# Editing a minibinder against nucleoside 2-deoxyribosyltransferase

The target is nucleoside 2-deoxyribosyltransferase from Herbaspirillum.

Target sequence: MNLPRIYLAGPDVFKRDYPQHKRNARRWCAELGLVALCPGDDEVVGDTRAAVSRGIFEINLALLDSADYVVANLANFRGHEPDSGTVFEIGYAIGRGKKVWGYNTPQHDLLSQIPQGEPGHCRDGMQIEDFGLPRNLMLAHSCELVDGDLSACLLKVARWHANRH

Starting binder sequence: GIIVRFRIDGNEYIVEATVDSIDAALEELKDRIEEAEEEGNIDLALLLRAARIKLQPLKESVEAGDEEAVEDLKEDIEETFSD

Predicted starting complex, target first:
């Protein structure tokens, strides 16, 4: 039997210490009987920036398609929302029938997180969701939300997998 | 010094934030994992393995003398492995 393959979605690929992040993720997965699939492992060669970016996209989707499960870093990235690339990957994964867990979710609802201008509205005048959810409802309902970091999330994945097998 | 207390399957672990105490806890957890796996208790084995994952950055923070990180990790471990 093959160990479950876990696609690690998140803006962590942009960190200066992403190589160390990958080493930790692989070690933690191995400890828990999982296989880490880390985006950005392969060098993509192309004659133009557009060709390289397209290659990265295609390689990441192929890697995600090969995964049994997805874990997604839902921390704020460049604002009050998670990384948009991660959100795309979540949508893709659930469309392929893959179970997704979201970690690093803020502890409070959107009204508490987003600076308000008028009550119930952000400073740009747009209404803020008021469902008591810590993330946009599309993410809160597409992911099983985990209280904690990546290692806490991976434990939940491993336990869930063991219960089914 | 700083003390980390956590509980797994009715067993309490009392770990000082020192390299020697953390290493001893890692070895005790390794023995408990082997026992749990021999008994077919996969869920317990996974919980014990998760504790080892959390203790590793605690050890690194102790080695670095990063007292704030040690306190943060203590809180995380105690919340994660509470009854």
């Amino acid at each position: 039997m093959n160990l479950p393959r876990i696609y690690l979605a998140g803006p962590d690929v942009f960190k200066r210490d992403y190589p160390q992040h990958k080493r930790n993720a692989r070690r933690w997965c191995a400890e828990l009987g999982l296989v880490a699939l880390c985006p950005g492992d392969d060098e993509v060669v192309g004659d133009t920036r557009a060709a390289v970016s397209r290659g990265i996209f295609e390689i990441n989707l192929a890697l995600l398609d090969s995964a049994d499960y997805v874990v997604a870093n839902l921390a704020n990235f460049r604002g009050h929302e998670p990384d948009s690339g991660t959100v795309f990957e979540i949508g893709y994964a659930i469309g392929r029938g893959k179970k997704v867990w979201g970690y690093n979710t803020p502890q409070h609802d959107l009204l508490s997180q987003i600076p308000q201008g008028e009550p119930g509205h952000c400073r740009d005048g747009m209404q803020i969701e008021d469902f008591g959810l810590p993330r946009n409802l599309m993410l809160a309902h597409s992911c099983e939300l985990v209280d904690g970091d990546l290692s806490a999330c991976l434990l939940k994945v491993a336990r869930w997998h063991a219960n089914r097998h | 010094g700083i003390i980390v207390r956590f509980r797994i399957d009715g067993n309490e672990y009392i770990v000082e934030a020192t390299v020697d105490s953390i290493d001893a806890a890692l070895e005790e957890l390794k023995d408990r994992i082997e026992e749990a796996e021999e008994e077919g208790n996969i869920d317990l084995a996974l919980l014990l393995r998760a504790a080892r994952i959390k203790l590793q950055p605690l050890k690194e923070s102790v080695e670095a003398g990063d007292e704030e990180a040690v306190e943060d990790l203590k809180e995380d471990i105690e919340e994660t492995f509470s009854d």

Every structure and binding outcome here comes from prediction, not from measurement.

## Trial 1

The edits are I42H and K54G, both in the binder's second helix. I42 grazes target A162, while K54 forms a salt bridge with target D149 and a hydrogen bond with target S151. Does this pair damage the interface?

Prediction: Yes, binding likely suffers greatly. The variant cannot be placed on the target with confidence. Losing the lysine's polar contacts is a plausible cause, though the histidine may share the blame. The starting design remains the parent sequence, the best design so far and the basis for the next trial.

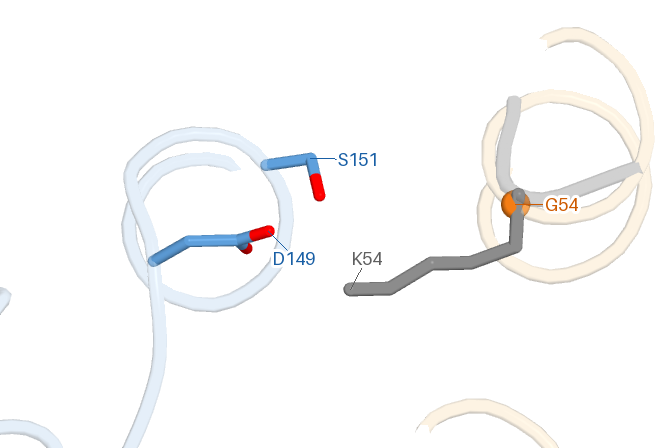
K54G near target D149 and S151, with the variant laid onto the earlier design's pose, the old side chain in gray, the new residue in orange and target residues in blue. Here and below, any dashes link polar atoms that lie close in one sampled model; a bond that most other predictions lack is treated as absent in the text.

## Trial 2

L46F and Q56A change the second helix. Binder L46 rests against target L32, A158 and R159, and Q56 only brushes target R27. How does the edited binder compare with the parent sequence?

Prediction: It is expected to bind far worse, and both edits are dropped. No reliable bound arrangement emerges. A rigid phenyl ring may not fit where leucine does, but its effect cannot be separated from that of Q56A.

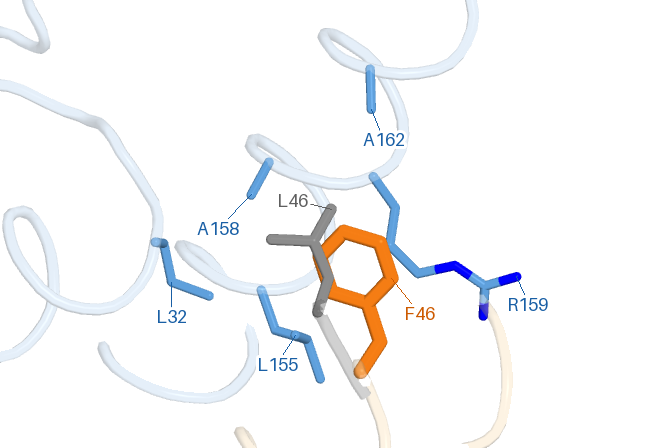
L46F with target L32, L155, A158, R159 and A162.

## Trial 3

L47I replaces a second-helix leucine that lies against target R159. What is the consequence for binding?

Prediction: Enhanced binding is expected, and L47I enters the parent sequence. Isoleucine lies against the same arginine, so the contacts do not explain the gain. Its different branching may simply suit the hydrocarbon stretch of that side chain.

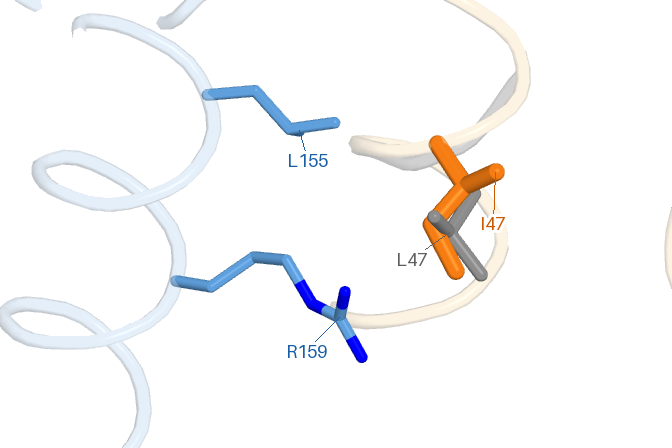
L47I beside target L155 and R159.

## Trial 4

L46Y puts tyrosine in place of the binder leucine nestled among target L32, A158 and R159. Does this edit harm the interface?

Prediction: Yes, binding likely suffers severely, and leucine stays. The binder no longer has a dependable position on the target. Both aromatic replacements at position 46 accompany this result, and tyrosine acts alone, which suggests that the site accepts a compact aliphatic group but lacks room for a ring.

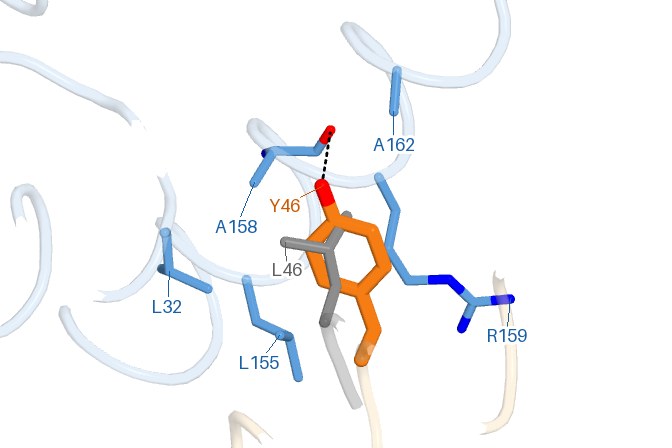
L46Y with target L32, L155, A158, R159 and A162.

## Trial 5

The edits are I53A and D76E. In the binder's second helix, I53 contacts target W28, E31 and L32. In the third, D76 sits near the similarly negative target D149. How does the variant compare with the parent sequence?

Prediction: Its modelled binding is much worse, so neither edit is kept. A53 still touches target W28 and E31 and makes a backbone hydrogen bond to W28, but it does not reach L32. Binder E76 remains near target D149, and binder K54 now also presses against target S151. Reduced hydrophobic burial at position 53 is a likely cost, although the longer acid at 76 may contribute.

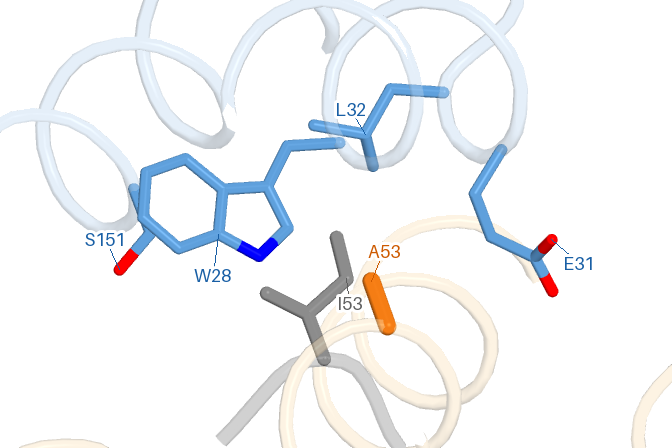
I53A with target W28, E31, L32 and S151.

## Trial 6

P57Q replaces a second-helix proline that has no consistent contact with the target. What does this mean for binding?

Prediction: Greatly enhanced binding is expected, and P57Q joins L47I in the parent sequence. The glutamine lies against target W28, adding a contact with a broad aromatic side chain. Removing proline may also steady the helix, since proline lacks the backbone NH used in helical hydrogen bonds.

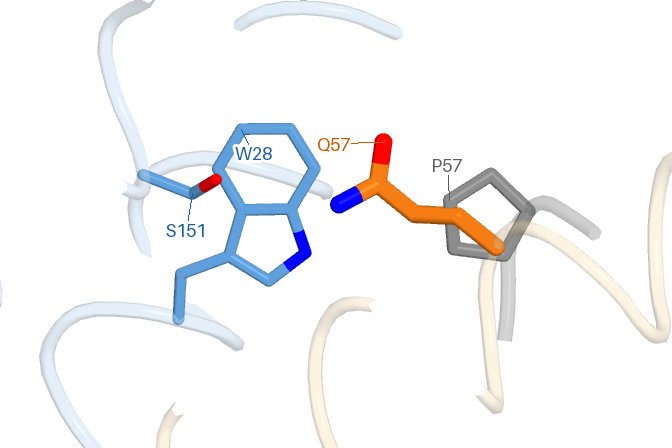
P57Q beside target W28 and S151.

## Trial 7

E79K reverses a charge in the binder's third helix, where E79 makes no lasting target contact. Does it damage the interface?

Prediction: No, binding likely holds. The lysine finds no steady partner on the target either, which probably explains why the charge matters little. With no clear gain, the parent sequence keeps E79.

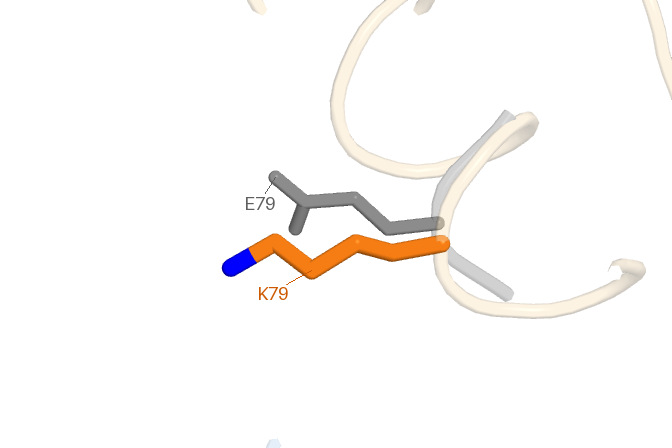
E79K, with no target residue near enough to be drawn.

## Trial 8

K54E changes the second-helix lysine that pairs with target D149 and hydrogen bonds to target S151. How does the binder now compare with the parent sequence?

Prediction: It is expected to bind far worse, and lysine is retained. Glutamate still hydrogen bonds to target S151, but it puts a negative charge beside D149. Turning attraction into repulsion is the likely cause, and the surviving hydrogen bond appears unable to compensate.

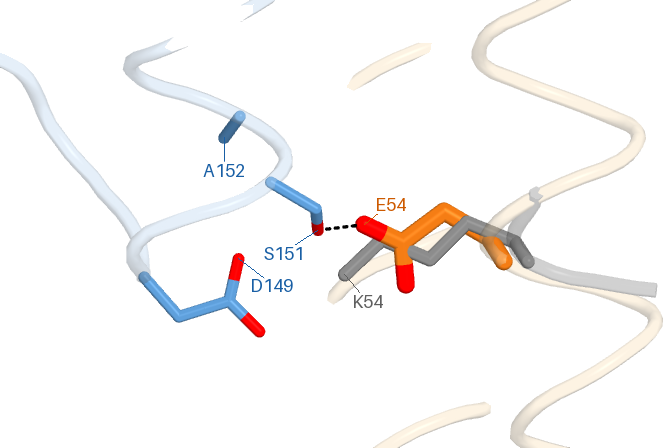
K54E with target D149, S151 and A152.

## Trial 9

A50F and I53Y place two aromatic rings in the second helix. Binder A50 touches target L155, and I53 contacts target W28, E31 and L32. What is the binding consequence?

Prediction: Sharply reduced binding is expected, and the pair is discarded. F50 reaches target W28, S151, A152 and L155, while Y53 meets W28 and S151 but leaves E31 and L32. Binder K54 loses both its salt bridge and its hydrogen bond, and binder Q57 comes off target W28. Together the rings seem to crowd out interactions worth more than those they add.

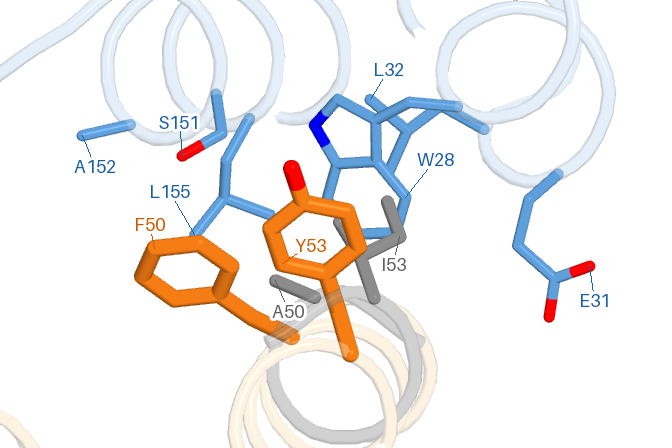
I53Y and A50F with target W28, E31, L32, S151, A152 and L155.

## Trial 10

R52N and Q57N shorten two second-helix side chains. Binder R52 forms a salt bridge with target E31, and Q57 rests on target W28. Do these edits hurt the interface?

Prediction: Yes, binding likely suffers greatly, and the parent sequence stands. N52 only skims target E31, while N57 trades the tryptophan contact for a hydrogen bond to target R27. The lost salt bridge, the lost packing or both could be responsible.

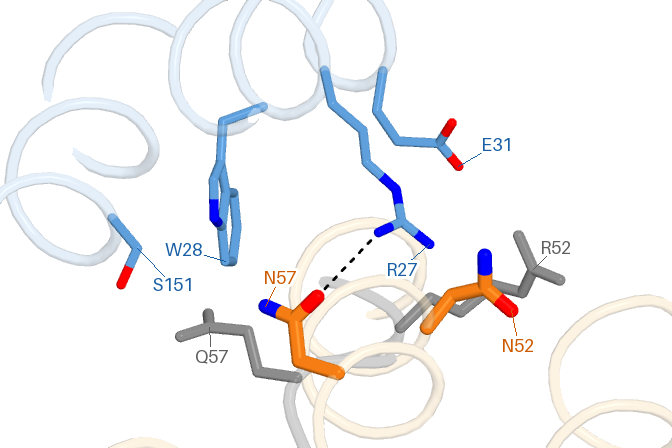
Q57N and R52N with target R27, W28, E31 and S151.

## Trial 11

R49Y replaces a second-helix arginine that lies along target E31, pairs with its charge and hydrogen bonds to its backbone. How does this variant compare with the parent sequence?

Prediction: Its computed binding is far worse, so arginine stays. No convincing placement on the target is found. Tyrosine is neutral and much less flexible, so it probably cannot reproduce arginine's hold on both the side chain and backbone of the glutamate.

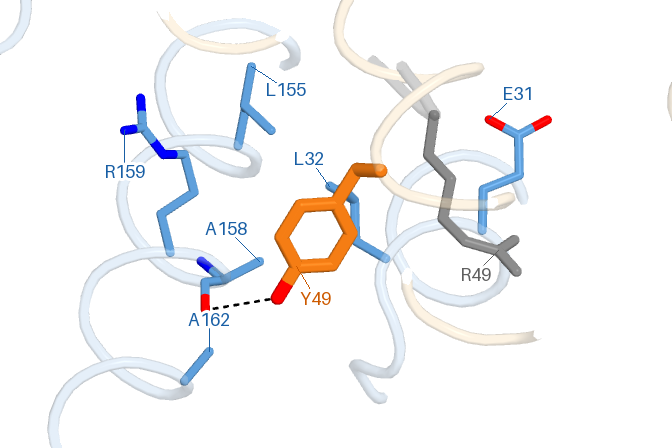
R49Y with target E31, L32, L155, A158, R159 and A162.

## Trial 12

D43Y and K54R both fall in the second helix. Binder D43 forms a salt bridge with target R159, and K54 engages target D149 and S151. What happens to binding?

Prediction: Greatly reduced binding is expected, and neither edit is carried forward. The bound arrangement is too uncertain to assign contacts. Tyrosine removes a complementary charge, whereas arginine preserves one but alters its reach and shape. That makes D43Y a reasonable suspect, though the trial does not isolate it.

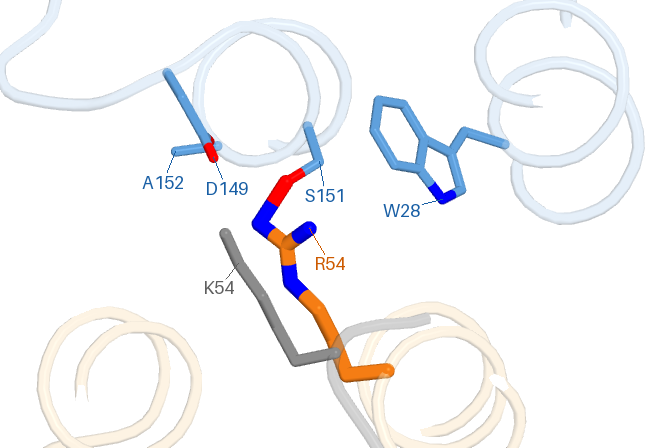
K54R with target W28, D149, S151 and A152.

## Trial 13

A50E changes the small second-helix residue that touches target L155. Is the interface damaged?

Prediction: Yes, binding likely suffers badly, and the edit is dropped. E50 still touches target L155, but binder L46 loses target L32 and A158, and binder I47 loses target R159. Binder R49, R52 and Q56 gain packing against target L32, E31 and R27, respectively. A larger, charged group facing leucine probably shifts the helix away from its better fit.

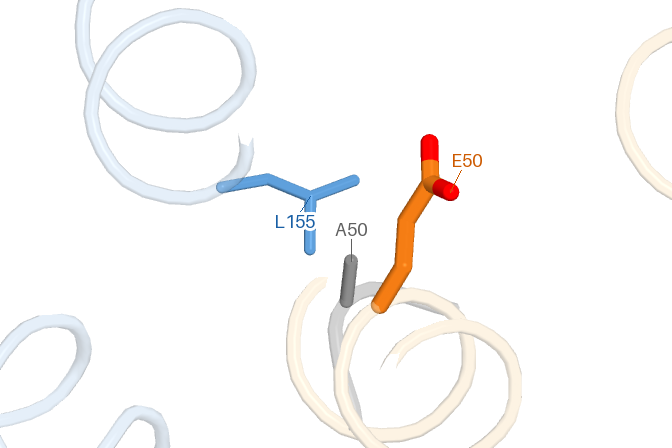
A50E beside target L155.

## Trial 14

I47Q replaces the second-helix isoleucine resting against target R159. How does the result compare with the parent sequence?

Prediction: It is expected to bind much worse, so isoleucine remains. Glutamine keeps the contact with target R159, and binder Q57 gains a hydrogen bond to target S151, so the contacts alone do not account for the drop. Position 47 may need a nonpolar side chain, since partly burying an amide costs it interactions with water.

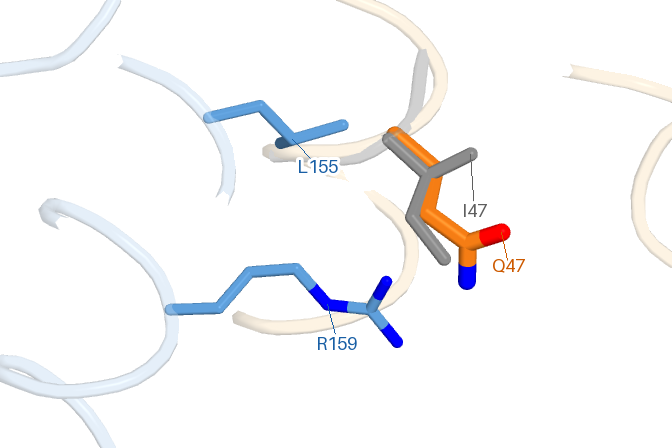
I47Q beside target L155 and R159.

## Trial 15

Q57D puts an acid in place of the second-helix glutamine lying on target W28. What is the effect on binding?

Prediction: Reduced binding is expected, and glutamine is kept. D57 leaves the tryptophan and forms a salt bridge with target R27, while binder E60 loses its own bridge to that arginine. The edit thus appears to exchange one ion pair for another at the price of the packing contact.

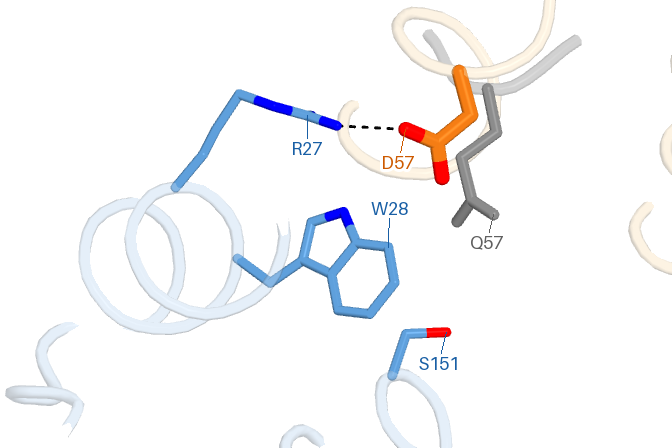
Q57D with target R27, W28 and S151.

## Trial 16

R49H changes the second-helix arginine that holds target E31 through packing, a salt bridge and a hydrogen bond to its backbone. Does the edit weaken the interface?

Prediction: Yes, binding likely suffers greatly, and the parent sequence is unchanged. Histidine still touches target E31 and hydrogen bonds to it, but the salt bridge is gone. Histidine is shorter and usually neutral, so this result and R49Y both suggest a need for positive charge on a long side chain.

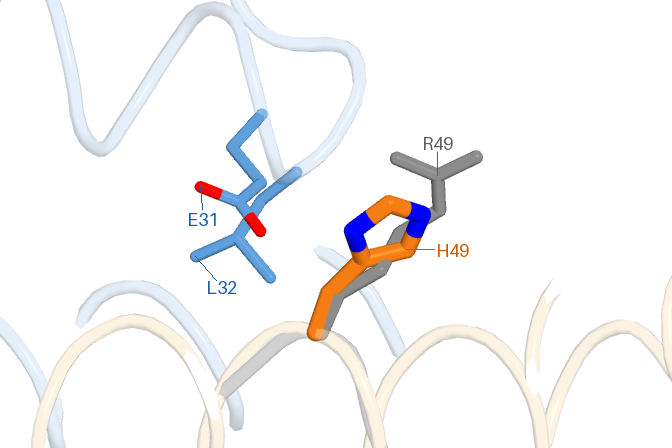
R49H beside target E31 and L32.

## Trial 17

A50G and Q56N trim two second-helix residues. Binder A50 contacts target L155, while Q56 has no steady target partner in the parent sequence. How does the variant compare?

Prediction: It is expected to bind better, and both edits enter the parent sequence. G50 only grazes target L32 and L155, and N56 makes no lasting contact. Elsewhere, binder Q57 gains a hydrogen bond to target S151, and F81, in a binder loop, settles against target L155. Removing the methyl group may let the surfaces fit more closely, but neither edit is tested alone.

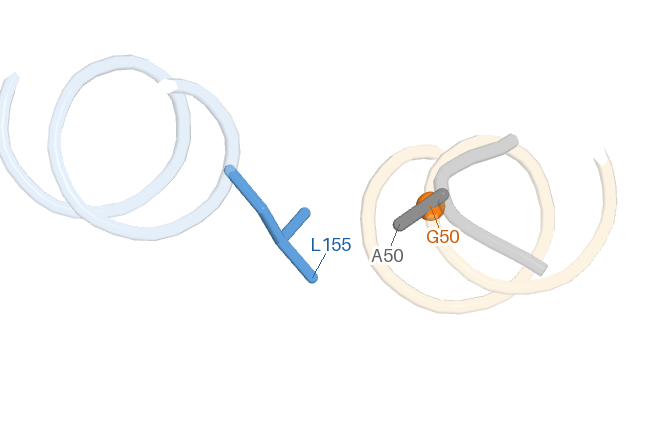
A50G beside target L155.

## Trial 18

E27D shortens an acidic residue in the binder's first helix that has no consistent target contact. What follows for binding?

Prediction: Essentially unaltered binding is expected, and the edit is not adopted. Aspartate makes no steady target contact either, so this conservative change probably leaves the interface undisturbed.

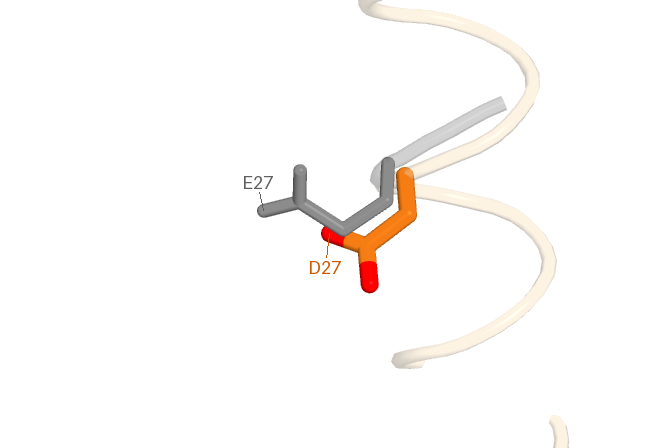
E27D in the binder, with no target residue close enough to show.

## The resulting design

The best design comes from trial 17 and carries L47I, A50G, Q56N and P57Q. Its predicted binding is far better than that of the starting design, and its interface is modelled with confidence.

Final sequence: GIIVRFRIDGNEYIVEATVDSIDAALEELKDRIEEAEEEGNIDLALILRGARIKLNQLKESVEAGDEEAVEDLKEDIEETFSD

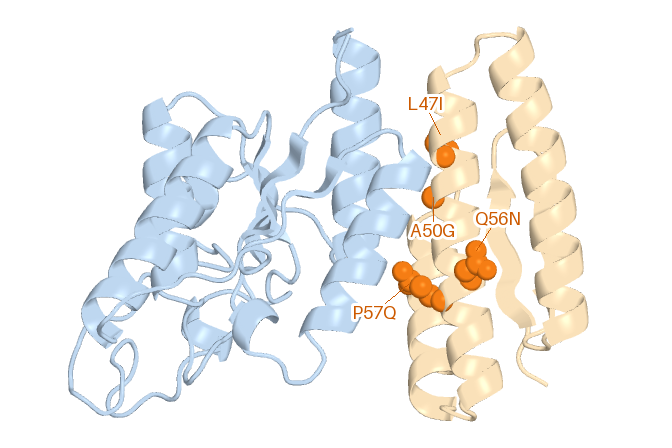
The whole final complex, with the target in pale blue, the binder in pale orange and side chains that differ from the start as orange spheres.

## What this target wants from a binder

The predictions favor an interface carried by the binder's second helix, with medium-sized aliphatic side chains at its core. Binder L46 meets target L32, A158 and R159, binder I47 meets target R159, and binder I53 meets target W28, E31 and L32. Position 50 fares best when small. Glutamine at 57 reaches target W28 and S151, and loop residue F81 adds packing against target L155.

Around this core, the favored design matches the target's charges. Binder R49 and R52 pair with target E31, K54 with target D149, D43 with target R159, and E60 with target R27. Single edits give the clearest support for arginine at 49 and a positive charge at 54.

The predictions argue against an aromatic ring at binder position 46, glutamine at 47, a neutral replacement at 49, an acid at 50, 54 or 57, paired rings at 50 and 53, and proline at 57. They favor side chains that preserve the existing packing and charge pairs over those that gain contacts by displacing their neighbors.